The starting design is a helical minibinder of 79 residues, and the model cannot place it with any confidence on its target, the ribonuclease P protein component from Actinomycetota. Every structure and binding verdict here comes from computation rather than experiment.

Target: MQKILRLTKKSDFQETYHKGMASKNKFMVLIALKKENSGKTRVGYSLSKRLGTAVERNRTKRLLREVFKSKETKVKRGYDILIVARLPIKGKSFVETRDALVDVLKRAGLEEI

Starting binder: MSTKEEVRAVFDSLMSIFEDALERMKSMSPEERKALLAEVEKAKDESKRLAKKLLGDKSDRAAVFDEIMDTRYDNLAED

Co-folded model of the target and the binder:
């Protein structure tokens, strides 16, 4: 089980957006910034009110976090990652969300296996 | 340079506006908060327009700018 931390500081969020490499699919944009001298990966999430009610948005955020924690999803260490949800992710199942996240991780070169 | 630096300036300026608003609202009446949030929303919309102009209508980075700023404004307004 990989340890994925939360990306919460505003300055780290800004740096990731400005310096990171973007990859996308239909469901999300992933921005990743390699952090020298870090063996940990941190993930921040951006989910707009357009994705639904607070309950629906929290469900989507929870699903994304569960995929990152899953043994089936191996993510390279040492990155700050910003996940920006796009409207089509609204209401998707765990499997659909997992497939979307795995796909964008592959496009970003962040999948370790 | 210069497109990335310009977008950074727009992004960082709006983030600062959000932070200043959050602090200022602590000492405001509900009516004053509503007025401030309206001003911040206008600044957000203008900043999104400028970022799109600089990055291109279909840019991934413009889409990310929009989603980030909408989310931050929504969180500010819900308080």
């Amino acid at each position: 089980m990989q340890k994925i931390l939360r990306l919460t500081k505003k300055s780290d969020f800004q740096e990731t957006y400005h310096k990171g490499m973007a990859s996308k699919n239909k469901f999300m944009v992933l921005i990743a910034l390699k952090k020298e001298n870090s063996g940990k990966t941190r993930v921040g999430y951006s989910l707009s009110k357009r994705l639904g009610t607070a309950v629906e948005r929290n469900r989507t955020k929870r699903l994304l976090r569960e995929v990152f924690k899953s043994k089936e999803t191996k993510v390279k260490r040492g990155y700050d990652i910003l996940i920006v949800a796009r409207l089509p992710i609204k209401g998707k199942s765990f499997v659909e969300t997992r497939d979307a996240l795995v796909d964008v991780l592959k496009r970003a070169g962040l999948e370790e296996i | 340079m210069s497109t990335k630096e310009e977008v950074r300036a727009v992004f960082d300026s709006l983030m600062s506006i959000f932070e200043d608003a959050l602090e200022r609202m602590k000492s405001m009446s509900p009516e004053e908060r509503k007025a401030l949030l309206a001003e911040v929303e206008k600044a957000k919309d203008e900043s999104k327009r400028l970022a799109k102009k600089l990055l291109g209508d279909k840019s991934d980075r413009a889409a990310v700018f929009d989603e980030i700023m909408d989310t931050r404004y929504d969180n500010l307004a819900e308080d």

Each design changes the binder and is compared with the reference, the best design so far.

## Swapping charges

Q: What do R8E and E67R do?

A: Predicted affinity falls. These charge reversals, in helices 1 and 3, leave the placement uncertain, so contacts offer no explanation.

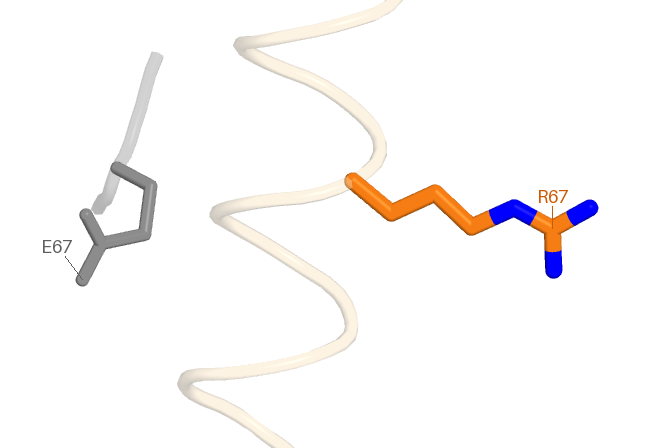
E67R, with the old binder overlaid on the new pose and no target residue within drawing range; close-ups show old side chains gray, new ones orange and target residues blue. The close-ups each come from a single predicted structure, whose polar contacts are dashed; the text counts only contacts that most of the models share.

## Mostly helix 1

Q: What about V7A, F11L and E19R, with D70Q in helix 3?

A: The design scores below the reference. Two hydrophobic side chains shrink and two acids disappear, with no reliable pose emerging.

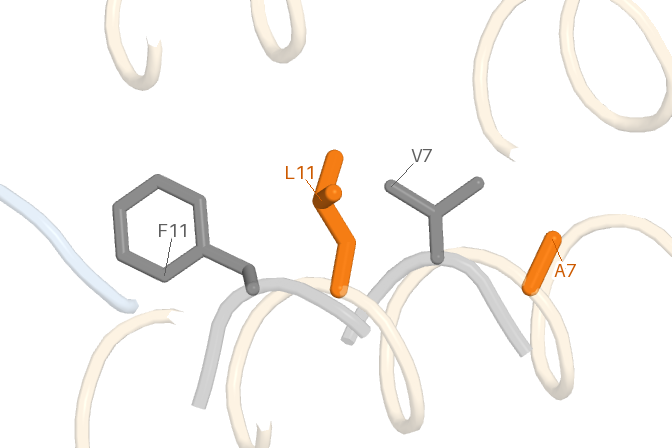
F11L and V7A, old binder overlaid, with no target residue close enough to draw.

## Tryptophan and aspartate

Q: How do L55W and E67D fare?

A: They are predicted to be neutral, and are not kept. The binder's D67 forms a salt bridge with target R86, while W55 in helix 2 makes no consistent target contact.

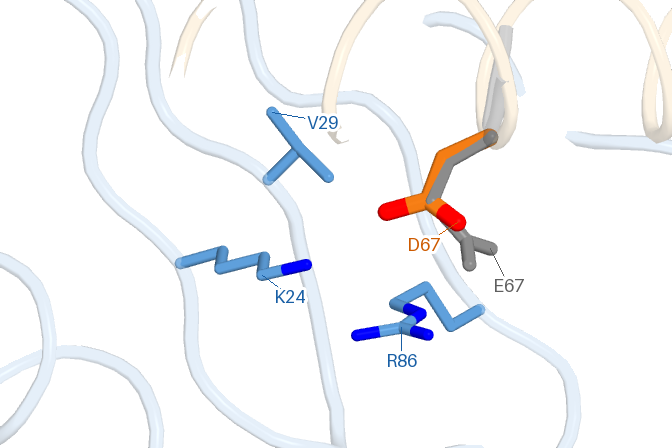
E67D, old binder overlaid, with target K24, V29 and R86.

## A proline in the mix

Q: What follows from R8P, F11L, M15L and V64K?

A: The predicted effect is negative, and the pose stays unresolved. Proline may disrupt helix 1, and lysine puts charge at a hydrophobic position in helix 3, but neither is tested alone.

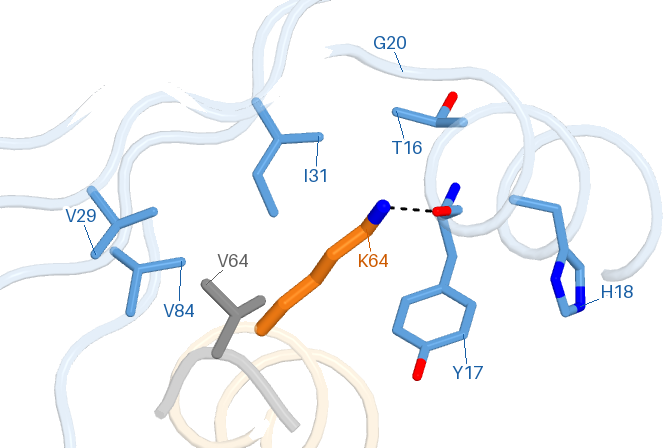
V64K, with target residues including Y17, V29, I31 and V84.

## Position 72

Q: Does R72K matter?

A: Predicted affinity is about level. This helix 3 change preserves the positive charge, settles no pose and is dropped.

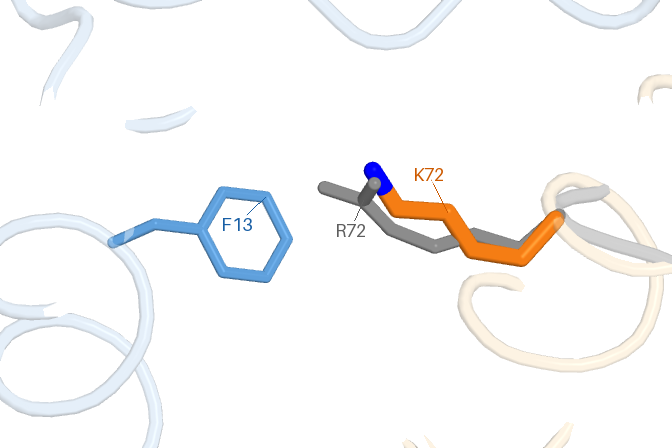
R72K, old binder overlaid, with target F13.

## Position 65

Q: And F65Q?

A: It is predicted to be deleterious. Helix 3 trades an aromatic ring for a polar amide. Lost hydrophobic surface could be the cause, though there is no dependable pose to check.

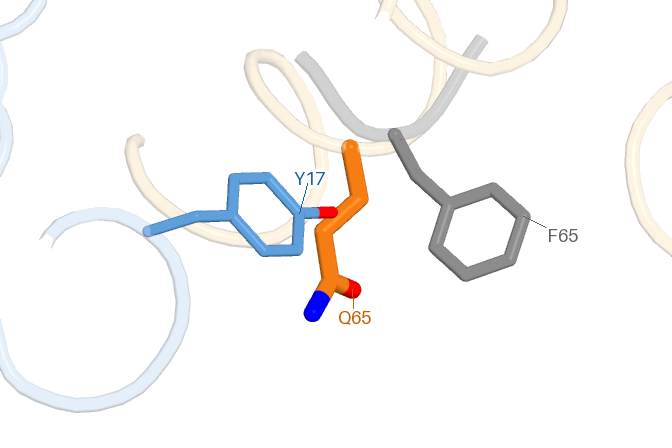
F65Q, with target Y17.

## Helices 2 and 3

Q: What happens with L55I, V64A, F65K and R72N?

A: The binder is less likely to bind, by the model. Helix 3 again loses hydrophobic bulk, but the placement is too uncertain to single out a cause.

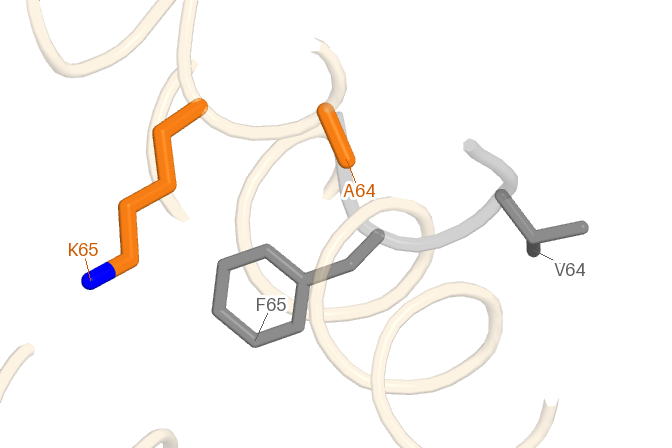
V64A and F65K, old binder overlaid, with no target residue in drawing range.

## Moving an acid

Q: How does L55E combine with E67M?

A: The pair scores below the reference. Helix 2 gains an acid and helix 3 loses one, with no trustworthy contacts to explain the result.

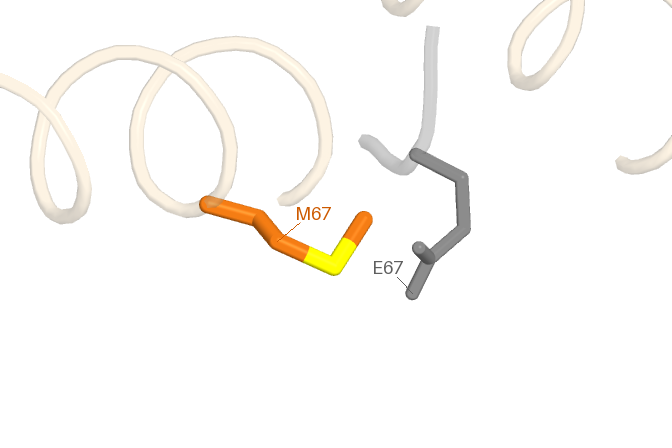
E67M, old binder overlaid, with no target residue near enough to show.

## Aromatics on helix 3

Q: What do R61F, I68W, T71N and D74Y bring?

A: Predicted affinity drops. Three large rings and an amide reshape the helix without establishing a pose.

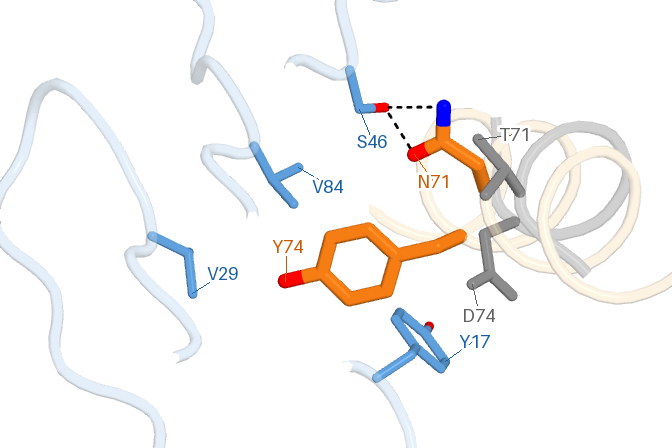
D74Y and T71N, old binder overlaid, with target Y17, V29, S46 and V84.

## Position 67

Q: What does E67Q do alone?

A: The predicted effect is negligible, so the starting design remains the reference. The binder's new amide does hydrogen-bond to the backbone of target S46 and A85, and rests against S48 and V84. Plausible contacts alone don't guarantee a predicted gain.

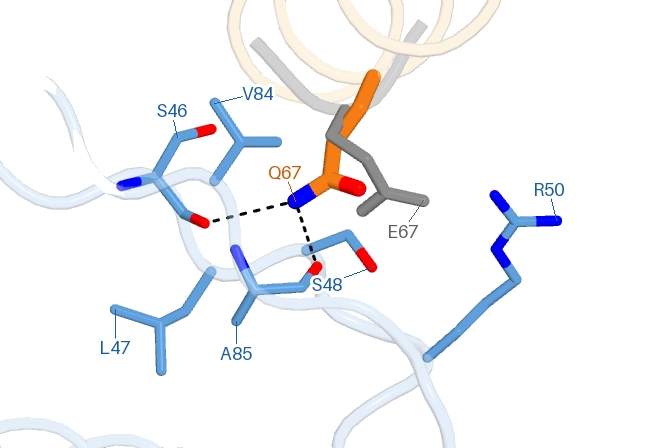
E67Q, with target residues including S46, S48, V84 and A85.

## Position 71

Q: How about T71A?

A: Predicted affinity rises, and this becomes the reference. The binder now has a defined pose, with A71 in helix 3 against target S46, L47 and S48. Alanine is small and favors helices, which may help here without being essential.

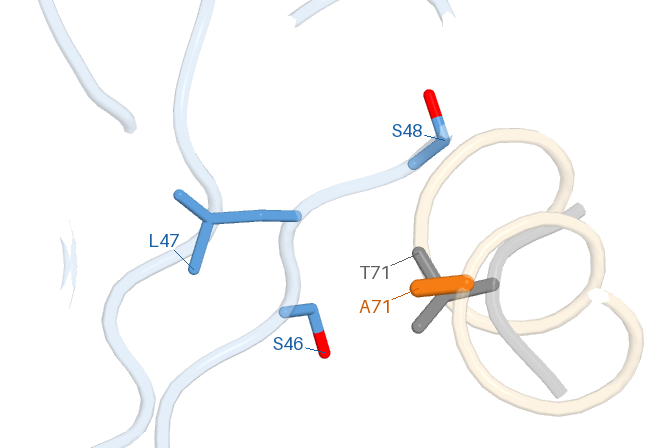
T71A, with target S46, L47 and S48.

## Along helix 1

Q: What is the effect of K4S, R8Q, A9L and F11Y?

A: The design scores far below the reference, and its pose becomes uncertain. In the reference, binder R8 forms a salt bridge with target E15 and touches H18, while binder F11 nestles against target F13, Q14, Y17 and H18. Binder K4 and A9 have no steady contacts. An added hydroxyl may fit poorly in the aromatic patch, but F11Y is not isolated.

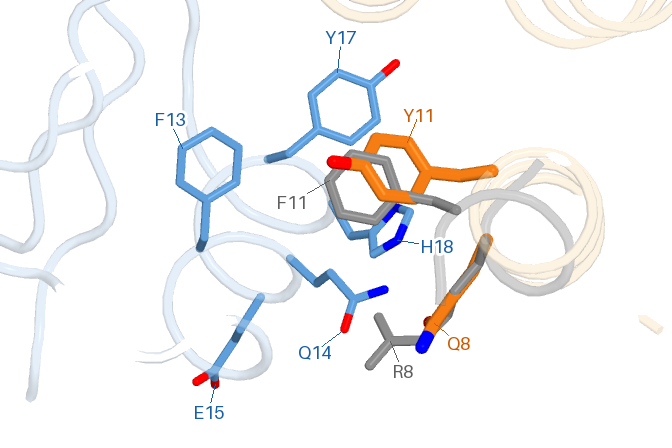
F11Y and R8Q, with target F13, Q14, E15, Y17 and H18.

## Position 50

Q: What does L50R do in the binder's helix 2?

A: It is predicted to be beneficial and is carried forward. Neither side chain consistently touches the target, so contacts don't explain the gain.

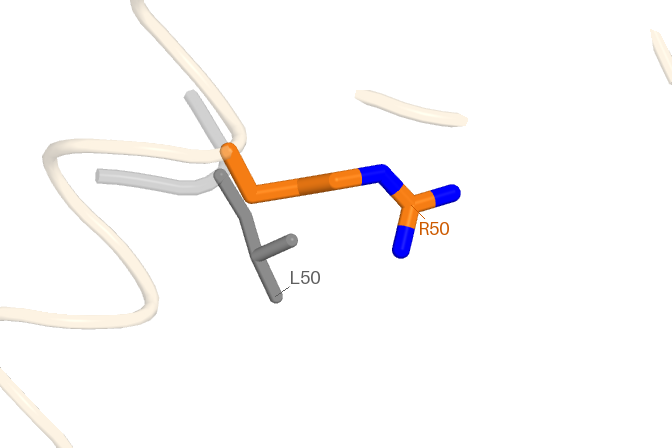
L50R, with no target residue close enough to draw.

## Shorter side chains

Q: How do R8A and D79S fare?

A: The binder is more likely to bind, by the model, and both changes stay. Position 8 gives up its salt bridge to target E15 but still touches H18, which binder D12 now packs against too. The bridge seems dispensable, and alanine may let helix 1 settle closer. The binder's last residue makes no steady contact as either aspartate or serine, though it could still contribute.

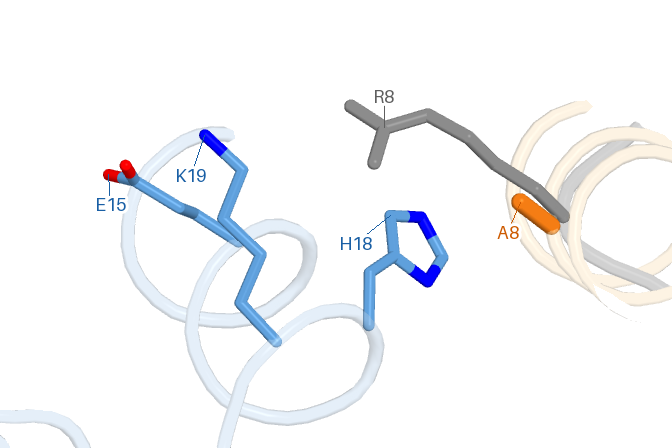
R8A, with target E15, H18 and K19.

## Helices 1 and 3

Q: What comes of M15L, R61K, A71T and E78L?

A: Predicted affinity rises sharply, making this the reference. Binder L15 lies against target F13 and Q14, where methionine touched K10 and Q14, a sensible match of leucine to an aromatic ring. Binder K61 keeps arginine's packing on target Y17 and its hydrogen bonds with Y17 and G20, and adds one to the backbone of H18. Lysine's amine is well suited to backbone carbonyls.

The restored T71 touches the same target residues as alanine, so alanine is not required. Binder L78 still meets target K49 but loses glutamate's salt bridge to R57.

Elsewhere, binder D60, V64 and E67 gain packing on target A22, I31 and V29, respectively. Binder F11 loses packing on target H18, and D12 on Q14 and H18. The interface seems to shift as a whole, and no single change can take the credit.

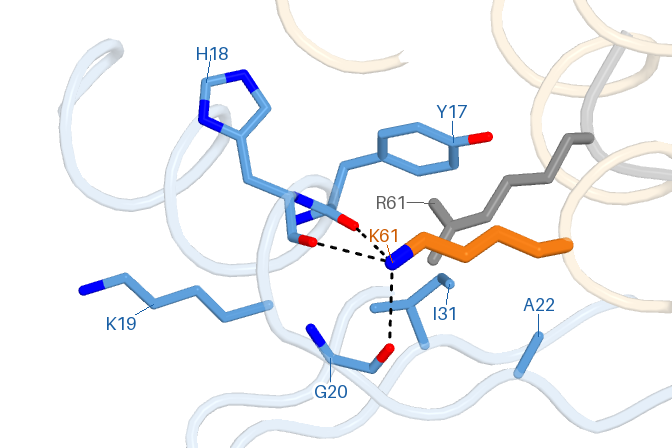
R61K, with target residues including Y17, H18 and G20.

## Positions 61 and 64

Q: What happens with K61R and V64L?

A: The predicted effect is strongly negative, and both changes are dropped. The pose loses its certainty, taking with it binder K61's hydrogen bonds and V64's fit against target Y17, V29 and I31. Arginine was tolerated at 61 earlier, so crowding by the larger leucine is a reasonable but unproven suspect.

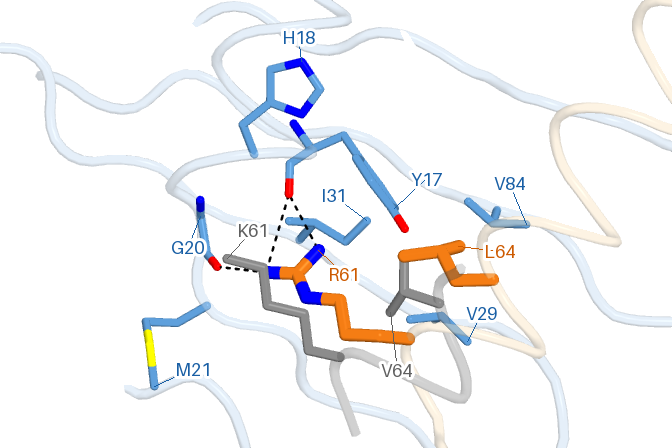
K61R and V64L, with target residues including Y17, G20, V29 and I31.

## What this target wants

The best design overall carries R8A, M15L, L50R, R61K, E78L and D79S. It scores far above the start and has a confidently modelled interface.

Final binder: MSTKEEVAAVFDSLLSIFEDALERMKSMSPEERKALLAEVEKAKDESKRRAKKLLGDKSDKAAVFDEIMDTRYDNLALS

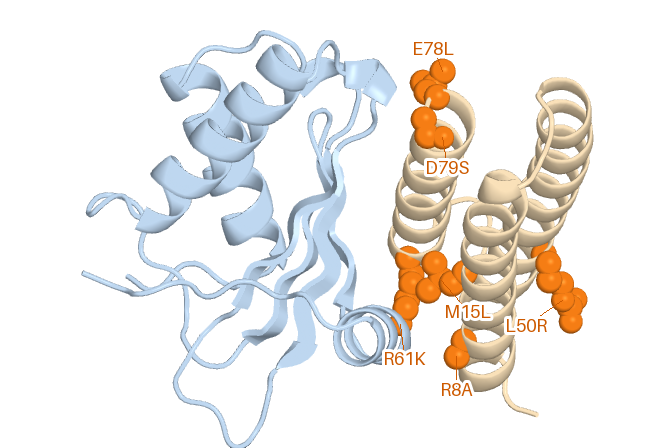
The final complex, with the target pale blue, the binder pale orange and side chains that differ from the start as orange spheres.

The predictions favor a hydrophobic face on binder helices 1 and 3. Binder V7, F11, L15, F65 and I68 cover target F13 and Y17, while the compact V64 fits against Y17, V29 and I31. Small side chains suit binder positions 8, beside target H18, and 71, beside S46 to S48.

Polar contacts surround that core. Binder K61 bonds to the target backbone at Y17, H18 and G20, N75 to the backbone at L47 and K49, and D12 to Q14 and H18. Acids at binder positions 19, 60, 67 and 74 pair with target K10, K24, R86 and R50, respectively, although glutamine at 67 was neutral in the starting design.

The predictions argue against a polar residue at binder position 65. More tentatively, since these changes came in groups, they disfavor replacing the binder's F11 or V64, putting proline in helix 1, and reversing the acids that face the target's basic residues.